# Mutational analysis of a minibinder against an Imm45 family immunity protein

The target is an Imm45 family immunity protein from Herbaspirillum, modelled with this sequence: MDSDSHEKSLMSWQKLLTADLEEIAAGSVFRVKAQWPYEEFVDLMLVYLPGENTLHALIVCTGMKAGRVLVKLPLASDCGGRAISKDWIVENWNEWIYPDSLIADVLVTRRYEVSF

The starting design is a minibinder of 88 residues: SAEREEMLRNFKEGKRVLEAYARENGVDDAPMRNALGLISAQVEKLERGGKPTRAALSEFMRAVYKAAPPEVVDRVELAMFPDDTVII

Predicted complex (target, then binder):
């Protein structure tokens, strides 16, 4: 494994709890340590997906459930500008997103990095 | 409410799918009894006017993975969440 490439990739991800952010913009990705039977890590992308009583959703990006909708978030999560409140998602993570995950281990990035 | 009644119908259908698999394949082991017990508890909760928590649904989905092959799990999931959502 190329240690420089791995280190660069890890540095683009921040811990959700300590990220210097007030808002999480649509297109952002959460990386979550998952529980059996799922993969070791699962990526969830925040998307702007307006619907009845919802503006944002999380979709599964990786693994056996890739392409599926995990959850349609309530309007209370929205803070305008196609973004959700960081405080809201931290406070509601276990109830709304993934009860068996540790919020302290959740990583976030603004978008996937593209390398050529 | 209409949302709760629809959820109840969907959960009953998911239960029926799992029961049919168990019956057709002669499965009556501890994992299957546990999975059926968990969905039965959620159906009963919905009948009493309650709603399931995400934690309870996550526990149930893991139990189905232990009890049945992936294709059966997919059918149960689709019955319970017809809007193509998934519980992890």
């Amino acid at each position: 494994m190329d240690s420089d490439s791995h280190e660069k990739s890890l540095m683009s991800w921040q811990k959700l709890l300590t990220a210097d952010l007030e808002e999480i913009a649509a297109g952002s990705v959460f990386r979550v340590k998952a529980q059996w039977p799922y993969e070791e890590f699962v990526d969830l992308m925040l998307v702007y997906l307006p619907g009845e009583n919802t503006l944002h959703a999380l979709i599964v990006c990786t693994g056996m459930k890739a392409g599926r909708v995990l959850v349609k978030l309530p309007l209370a999560s929205d803070c305008g500008g196609r973004a959700i409140s960081k405080d809201w998602i931290v406070e509601n993570w276990n109830e709304w997103i993934y009860p068996d995950s540790l919020i302290a281990d959740v990583l976030v990035t603004r978008r996937y990095e593209v390398s050529f | 409410s209409a949302e709760r009644e629809e959820m109840l119908r969907n959960f009953k259908e998911g239960k029926r799918v799992l029961e049919a698999y168990a019956r057709e394949n002669g499965v009556d082991d501890a994992p299957m009894r546990n999975a059926l017990g968990l969905i039965s508890a959620q159906v009963e909760k919905l009948e009493r006017g309650g709603k399931p928590t995400r934690a309870a649904l996550s526990e149930f989905m893991r139990a189905v993975y232990k009890a049945a092959p992936p294709e059966v799990v997919d059918r149960v999931e689709l019955a319970m969440f017809p809007d193509d959502t998934v519980i992890i």

The site on the target consists largely of loops. It combines aromatic and nonpolar residues, including Trp36, Tyr38, Leu70, Tyr98 and Pro99, with the positive charges of Lys65 and Arg68 and the negative charge of Asp100. The binder meets it with helix 3, helix 4 and a C-terminal loop.

All structures and all effects of sequence changes are inferred from computational prediction, not measured. Each round mutates the best design so far, called the reference, and is judged against it.

## Round 1: V86D

With V86D, in the binder's terminal loop, the modelled interface deteriorates sharply. Val86 rests against the target's Lys65, Arg68 and Leu70, and its backbone hydrogen-bonds to that of Val69. The aspartate variant cannot be placed reliably on the target. Despite the positive charges nearby, the position probably needs a nonpolar group, since shielding a carboxylate from water is costly. Valine stays.

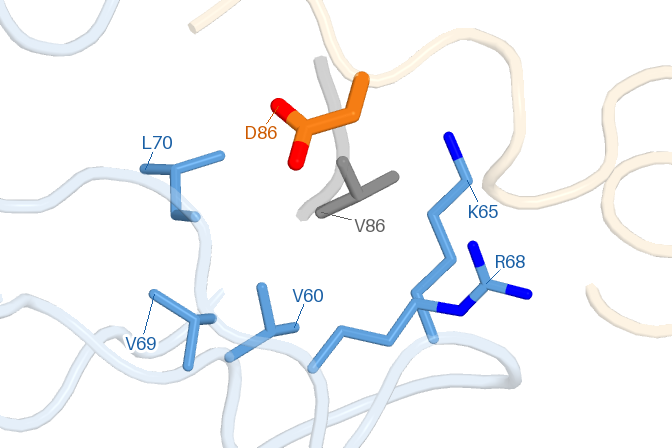
V86D, with the old side chain in gray, the new one in orange, and target residues Val60, Lys65, Arg68, Val69 and Leu70 in blue. The close-ups each come from a single predicted structure, whose polar contacts are dashed; the description keeps to bonds found in a majority of the models.

## Round 2: K66I

K66I, in helix 3, is predicted to be neutral. Isoleucine lies against the target's Trp36 as lysine does, and the binder's Arg62 now touches that ring too. The hydrocarbon portion of lysine may already supply enough nonpolar contact, and the reference is unchanged.

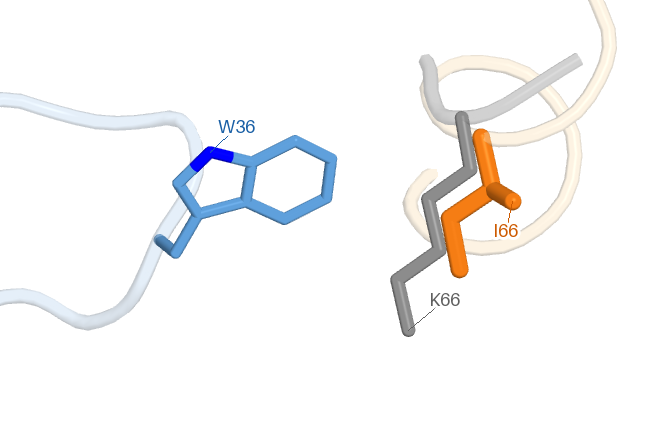
K66I beside the target's Trp36.

## Round 3: K66M

Computed binding also holds steady with K66M, which is not kept. Methionine, flexible like lysine but uncharged, preserves the contact with the target's Trp36. Because lysine, isoleucine and methionine perform alike, neither charge nor branching seems important here.

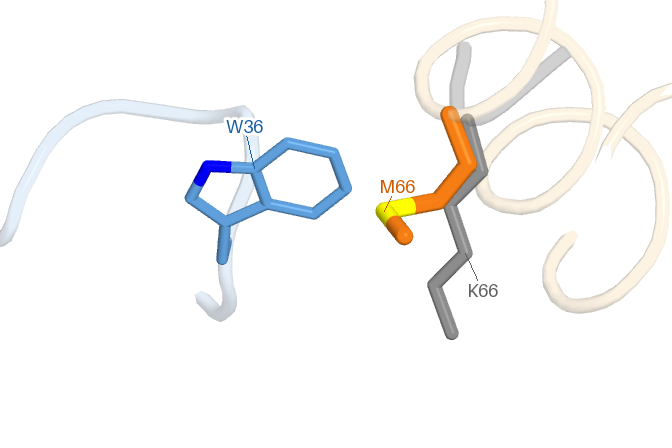
K66M next to Trp36 of the target.

## Round 4: R54M

The helix 3 variant R54M is predicted to bind far worse. Arg54 hydrogen-bonds to the target backbone at Leu70, Trp96 and Ile97, and lies along these residues and Pro99. With methionine, no trustworthy arrangement of the complex emerges. Methionine offers a long side chain but cannot donate hydrogen bonds from it, which suggests that arginine's guanidinium group anchors the helix. Arg54 is retained.

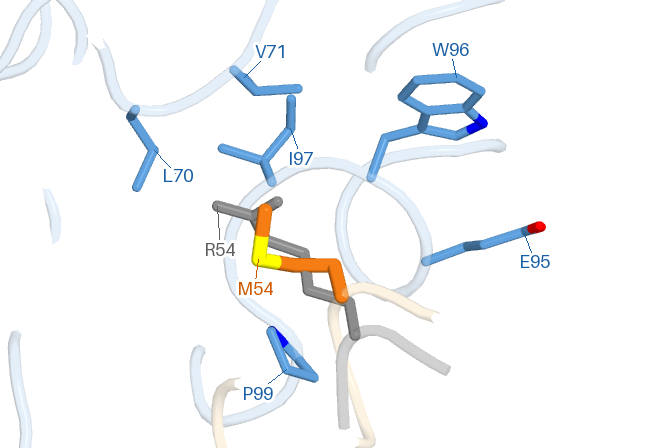
R54M among target residues Leu70, Val71, Glu95, Trp96, Ile97 and Pro99.

## Round 5: D84Q

D84Q, in the terminal loop, leaves computed binding about where it is and is set aside. Asp84 engages the target's Arg68 through a salt bridge, a backbone hydrogen bond and close packing, whereas glutamine only grazes the target's Val69. The charge pair therefore appears to bring little net benefit.

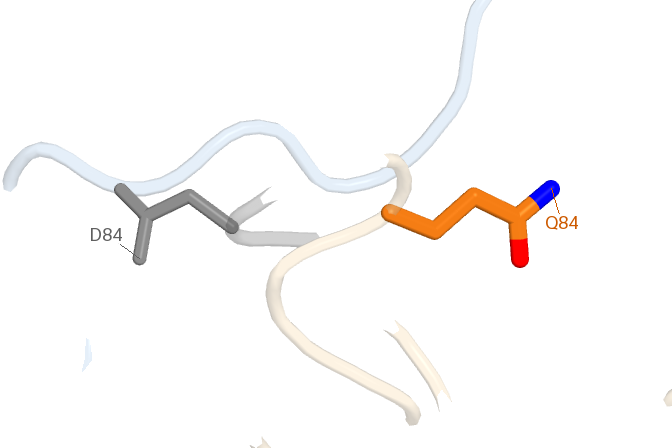
D84Q, with the old binder superimposed on the new pose and no target residue near enough to draw.

## Round 6: V43I

The helix 2 mutation V43I is expected neither to help nor to hurt. Neither side chain makes a consistent contact with the target, and the extra carbon seems simply to be tolerated. The starting design remains the reference.

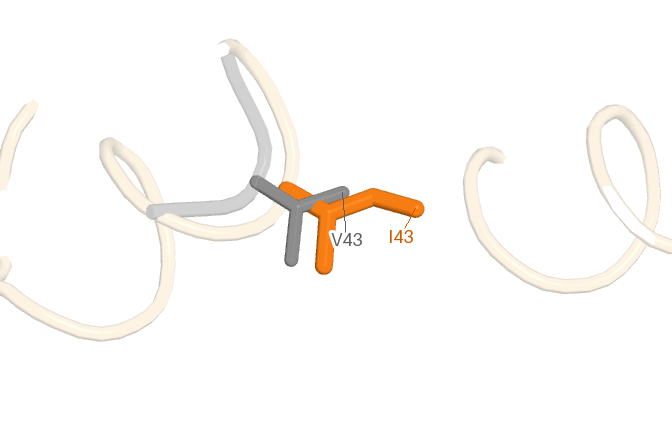
V43I, with no target residue close enough to show.

## Round 7: I88L

With I88L, at the binder's C terminus, the modelled interface improves, and this variant becomes the reference. Both isomers sit against the target's Tyr38, Leu70 and Tyr98, so the contacts alone do not explain the gain. Leucine branches farther from the backbone and may fit this nonpolar surface more comfortably.

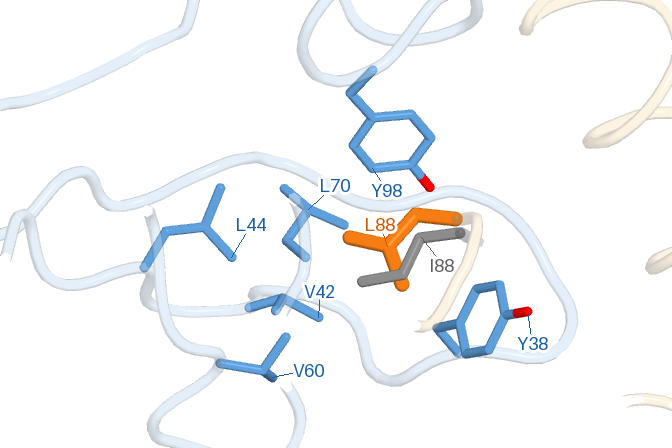
I88L with target residues Tyr38, Val42, Leu44, Val60, Leu70 and Tyr98.

## Round 8: R4L

R4L, in helix 1, is predicted to be neutral and is not adopted. Position 4 has no stable contact with the target as either arginine or leucine. Elsewhere, the hydrogen bond from the binder's Ser58 to the target's Asp100 disappears at no evident cost.

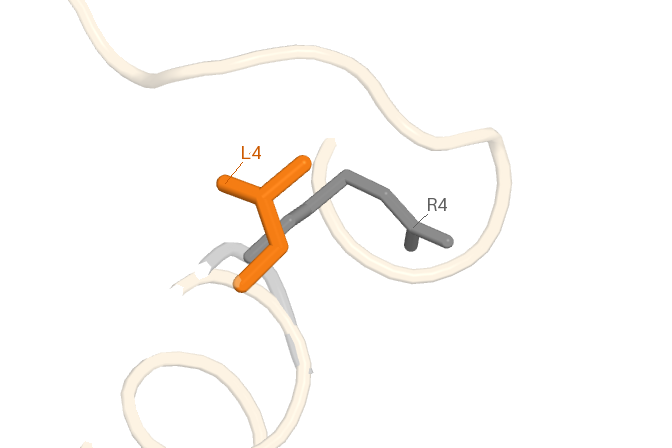
R4L, with no target residue within drawing range.

## Round 9: D84G

Computed binding goes up with D84G, which joins I88L in the reference. Glycine gives up the salt bridge and packing with the target's Arg68 but keeps the backbone hydrogen bond.

The surrounding polar contacts rearrange. The target's Lys65 gains a hydrogen bond with the backbone of the binder's Ile87 and loses its links to Tyr65 and Asp74. The target's Arg68 parts from the binder's Glu77 and pairs with Asp74. Since glutamine also removes the charge at position 84 without benefit, the likelier cause is glycine's backbone freedom, which may let the loop settle better.

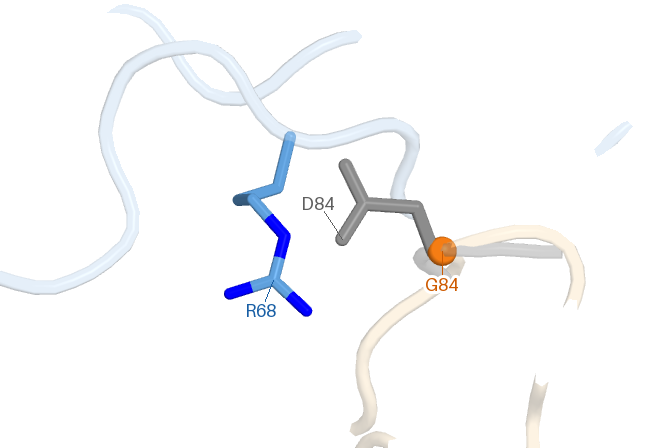
D84G beside the target's Arg68.

## Round 10: M7Q

The M7Q variant is predicted to bind about as well as the reference, which stands. This helix 1 position does not consistently reach the target before or after the mutation, so the added polarity has no obvious partner there.

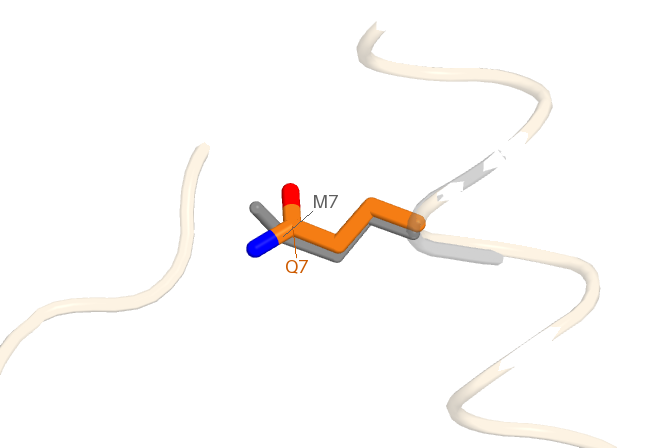
M7Q, with no target residue near enough to appear.

## Round 11: Q42L

Q42L, in helix 2, has no clear effect on computed binding and is dropped. Neither glutamine nor leucine holds a contact with the target. The binder's Thr85 no longer rests on the target's Val69, suggesting that this contact is dispensable.

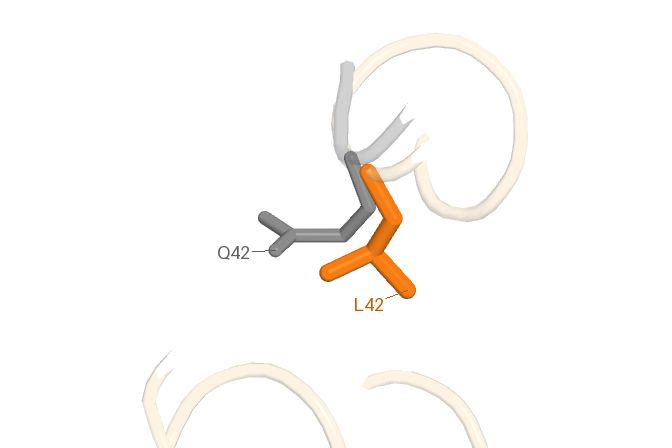
Q42L, too far from the target for any of its residues to be drawn.

## Round 12: R4Q

A predicted neutral outcome follows R4Q, and arginine stays. Glutamine, like arginine, forms no lasting contact with the target. Charged, nonpolar and uncharged polar side chains thus all appear acceptable at position 4.

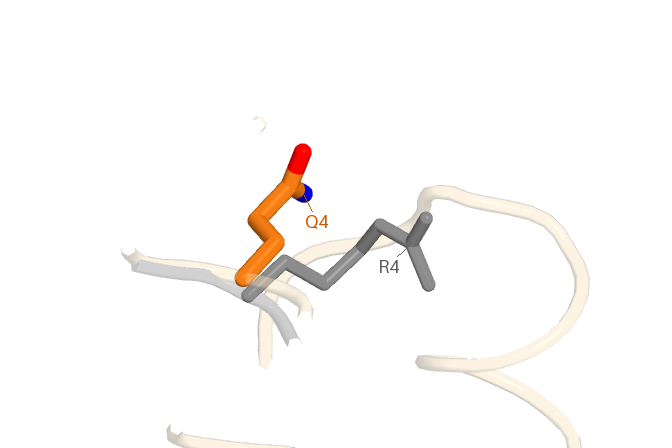
R4Q, with no target residue in the close-up.

## Round 13: G37A

The modelled interface is no better or worse with G37A, which is not carried forward. Neither residue engages the target steadily from this spot in helix 2. Alanine generally favors helices more than glycine does, but any such stabilization does not show in predicted binding.

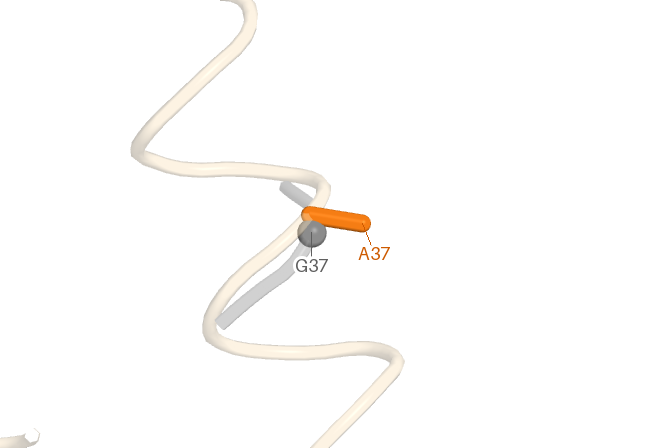
G37A, with no target residue close enough to include.

## Round 14: D74W

D74W, in helix 4, is predicted to be deleterious and is rejected. In the reference, Asp74 forms a salt bridge with the target's Arg68, while tryptophan finds no consistent partner. The binder's Arg54 also loses its packing against the target's Ile97. Either the missing charge or the added bulk could be responsible.

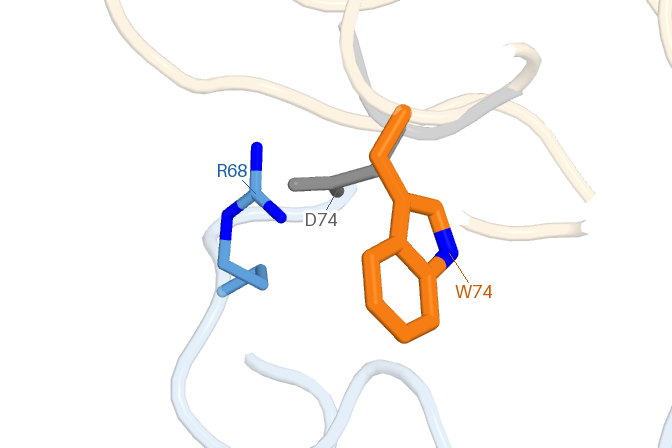
D74W near the target's Arg68.

## Round 15: D74G

Computed binding goes down with D74G as well, so aspartate remains. Glycine loses the salt bridge to the target's Arg68 and offers no contact in its place. That a very large and a very small residue both fall short points to the lost charge pair, although glycine may also loosen the helix.

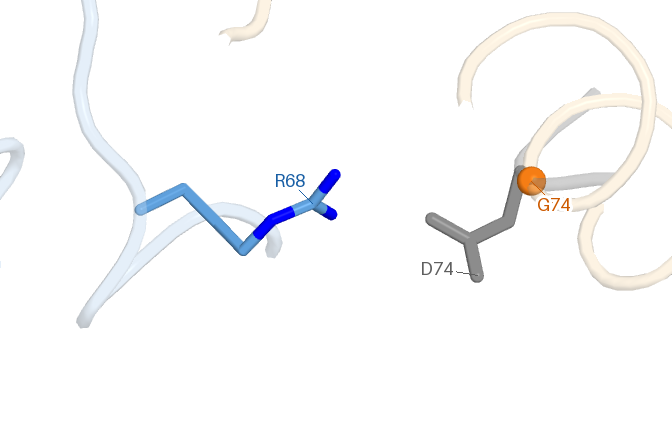
D74G with Arg68 of the target.

## Round 16: L88E

L88E is expected to make little difference, and leucine is kept. Glutamate still lies against the target's Tyr38 and Tyr98, trades Leu70 for Lys65, and adds a hydrogen bond to Tyr98. The binder's Arg62 also gains contact with the target's Pro37. Polar interactions may offset the lost nonpolar contact, so position 88 does not appear to demand a hydrophobic residue.

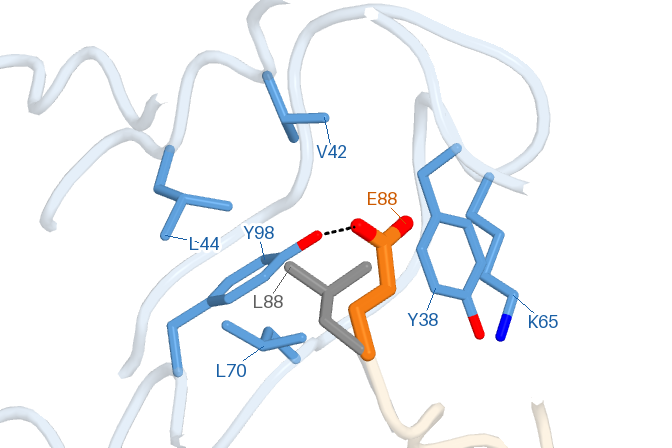
L88E among target residues Tyr38, Val42, Leu44, Lys65, Leu70 and Tyr98.

## Round 17: R62S

The helix 3 mutation R62S is expected to hurt severely, and the reference stands. Arg62 forms a salt bridge with the target's Asp100, whereas the short, uncharged serine merely brushes Trp36 and Pro37. The binder's Arg54 also loses packing against the target's Glu95 and Ile97, which suggests that the salt bridge helps seat the helix as a whole.

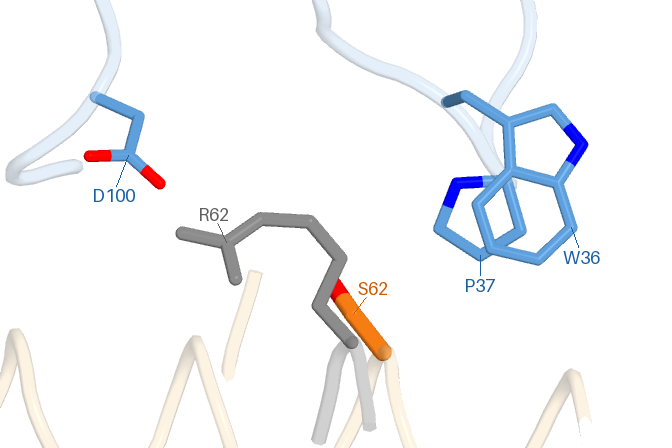
R62S with target residues Trp36, Pro37 and Asp100.

## The I88L/D84G design

The best design overall carries I88L/D84G, has a confidently modelled interface, and is predicted to bind far better than the start. Its sequence is: SAEREEMLRNFKEGKRVLEAYARENGVDDAPMRNALGLISAQVEKLERGGKPTRAALSEFMRAVYKAAPPEVVDRVELAMFPDGTVIL

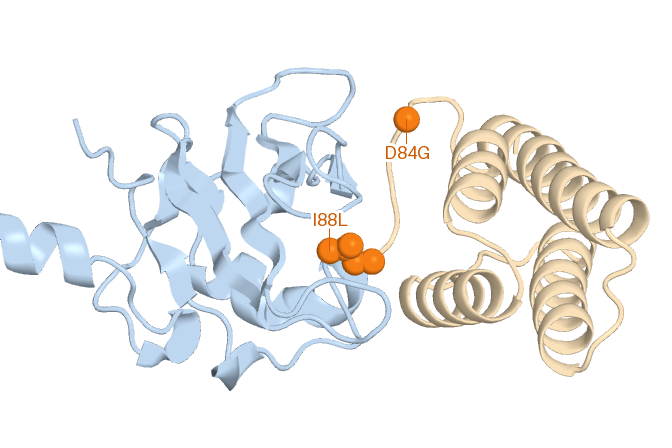
The whole final complex, with the target in pale blue, the binder in pale orange and the I88L/D84G positions as orange spheres.

Against this target, the predictions favor arginines at binder positions 54 and 62, the first to hydrogen-bond with the target backbone at Leu70, Trp96 and Ile97, and the second to pair with Asp100. They also favor a compact nonpolar residue such as valine at position 86, beside the target's Leu70, and an acidic residue at position 74, facing its Arg68. The binder's Tyr65 covers the target's Trp36, Pro37, Tyr38 and Met64, but no variant tests its contribution.

In the terminal loop, computed binding is best with flexible glycine at position 84. At position 88 it is better with leucine than with isoleucine, and glutamate does about as well as leucine. Position 66 accepts several side chains able to lie against the target's Trp36, and the mutations tried in helices 1 and 2 make little difference. The changes the predictions disfavor are placing a carboxylate at position 86 and removing the charged groups at positions 54, 62 or 74.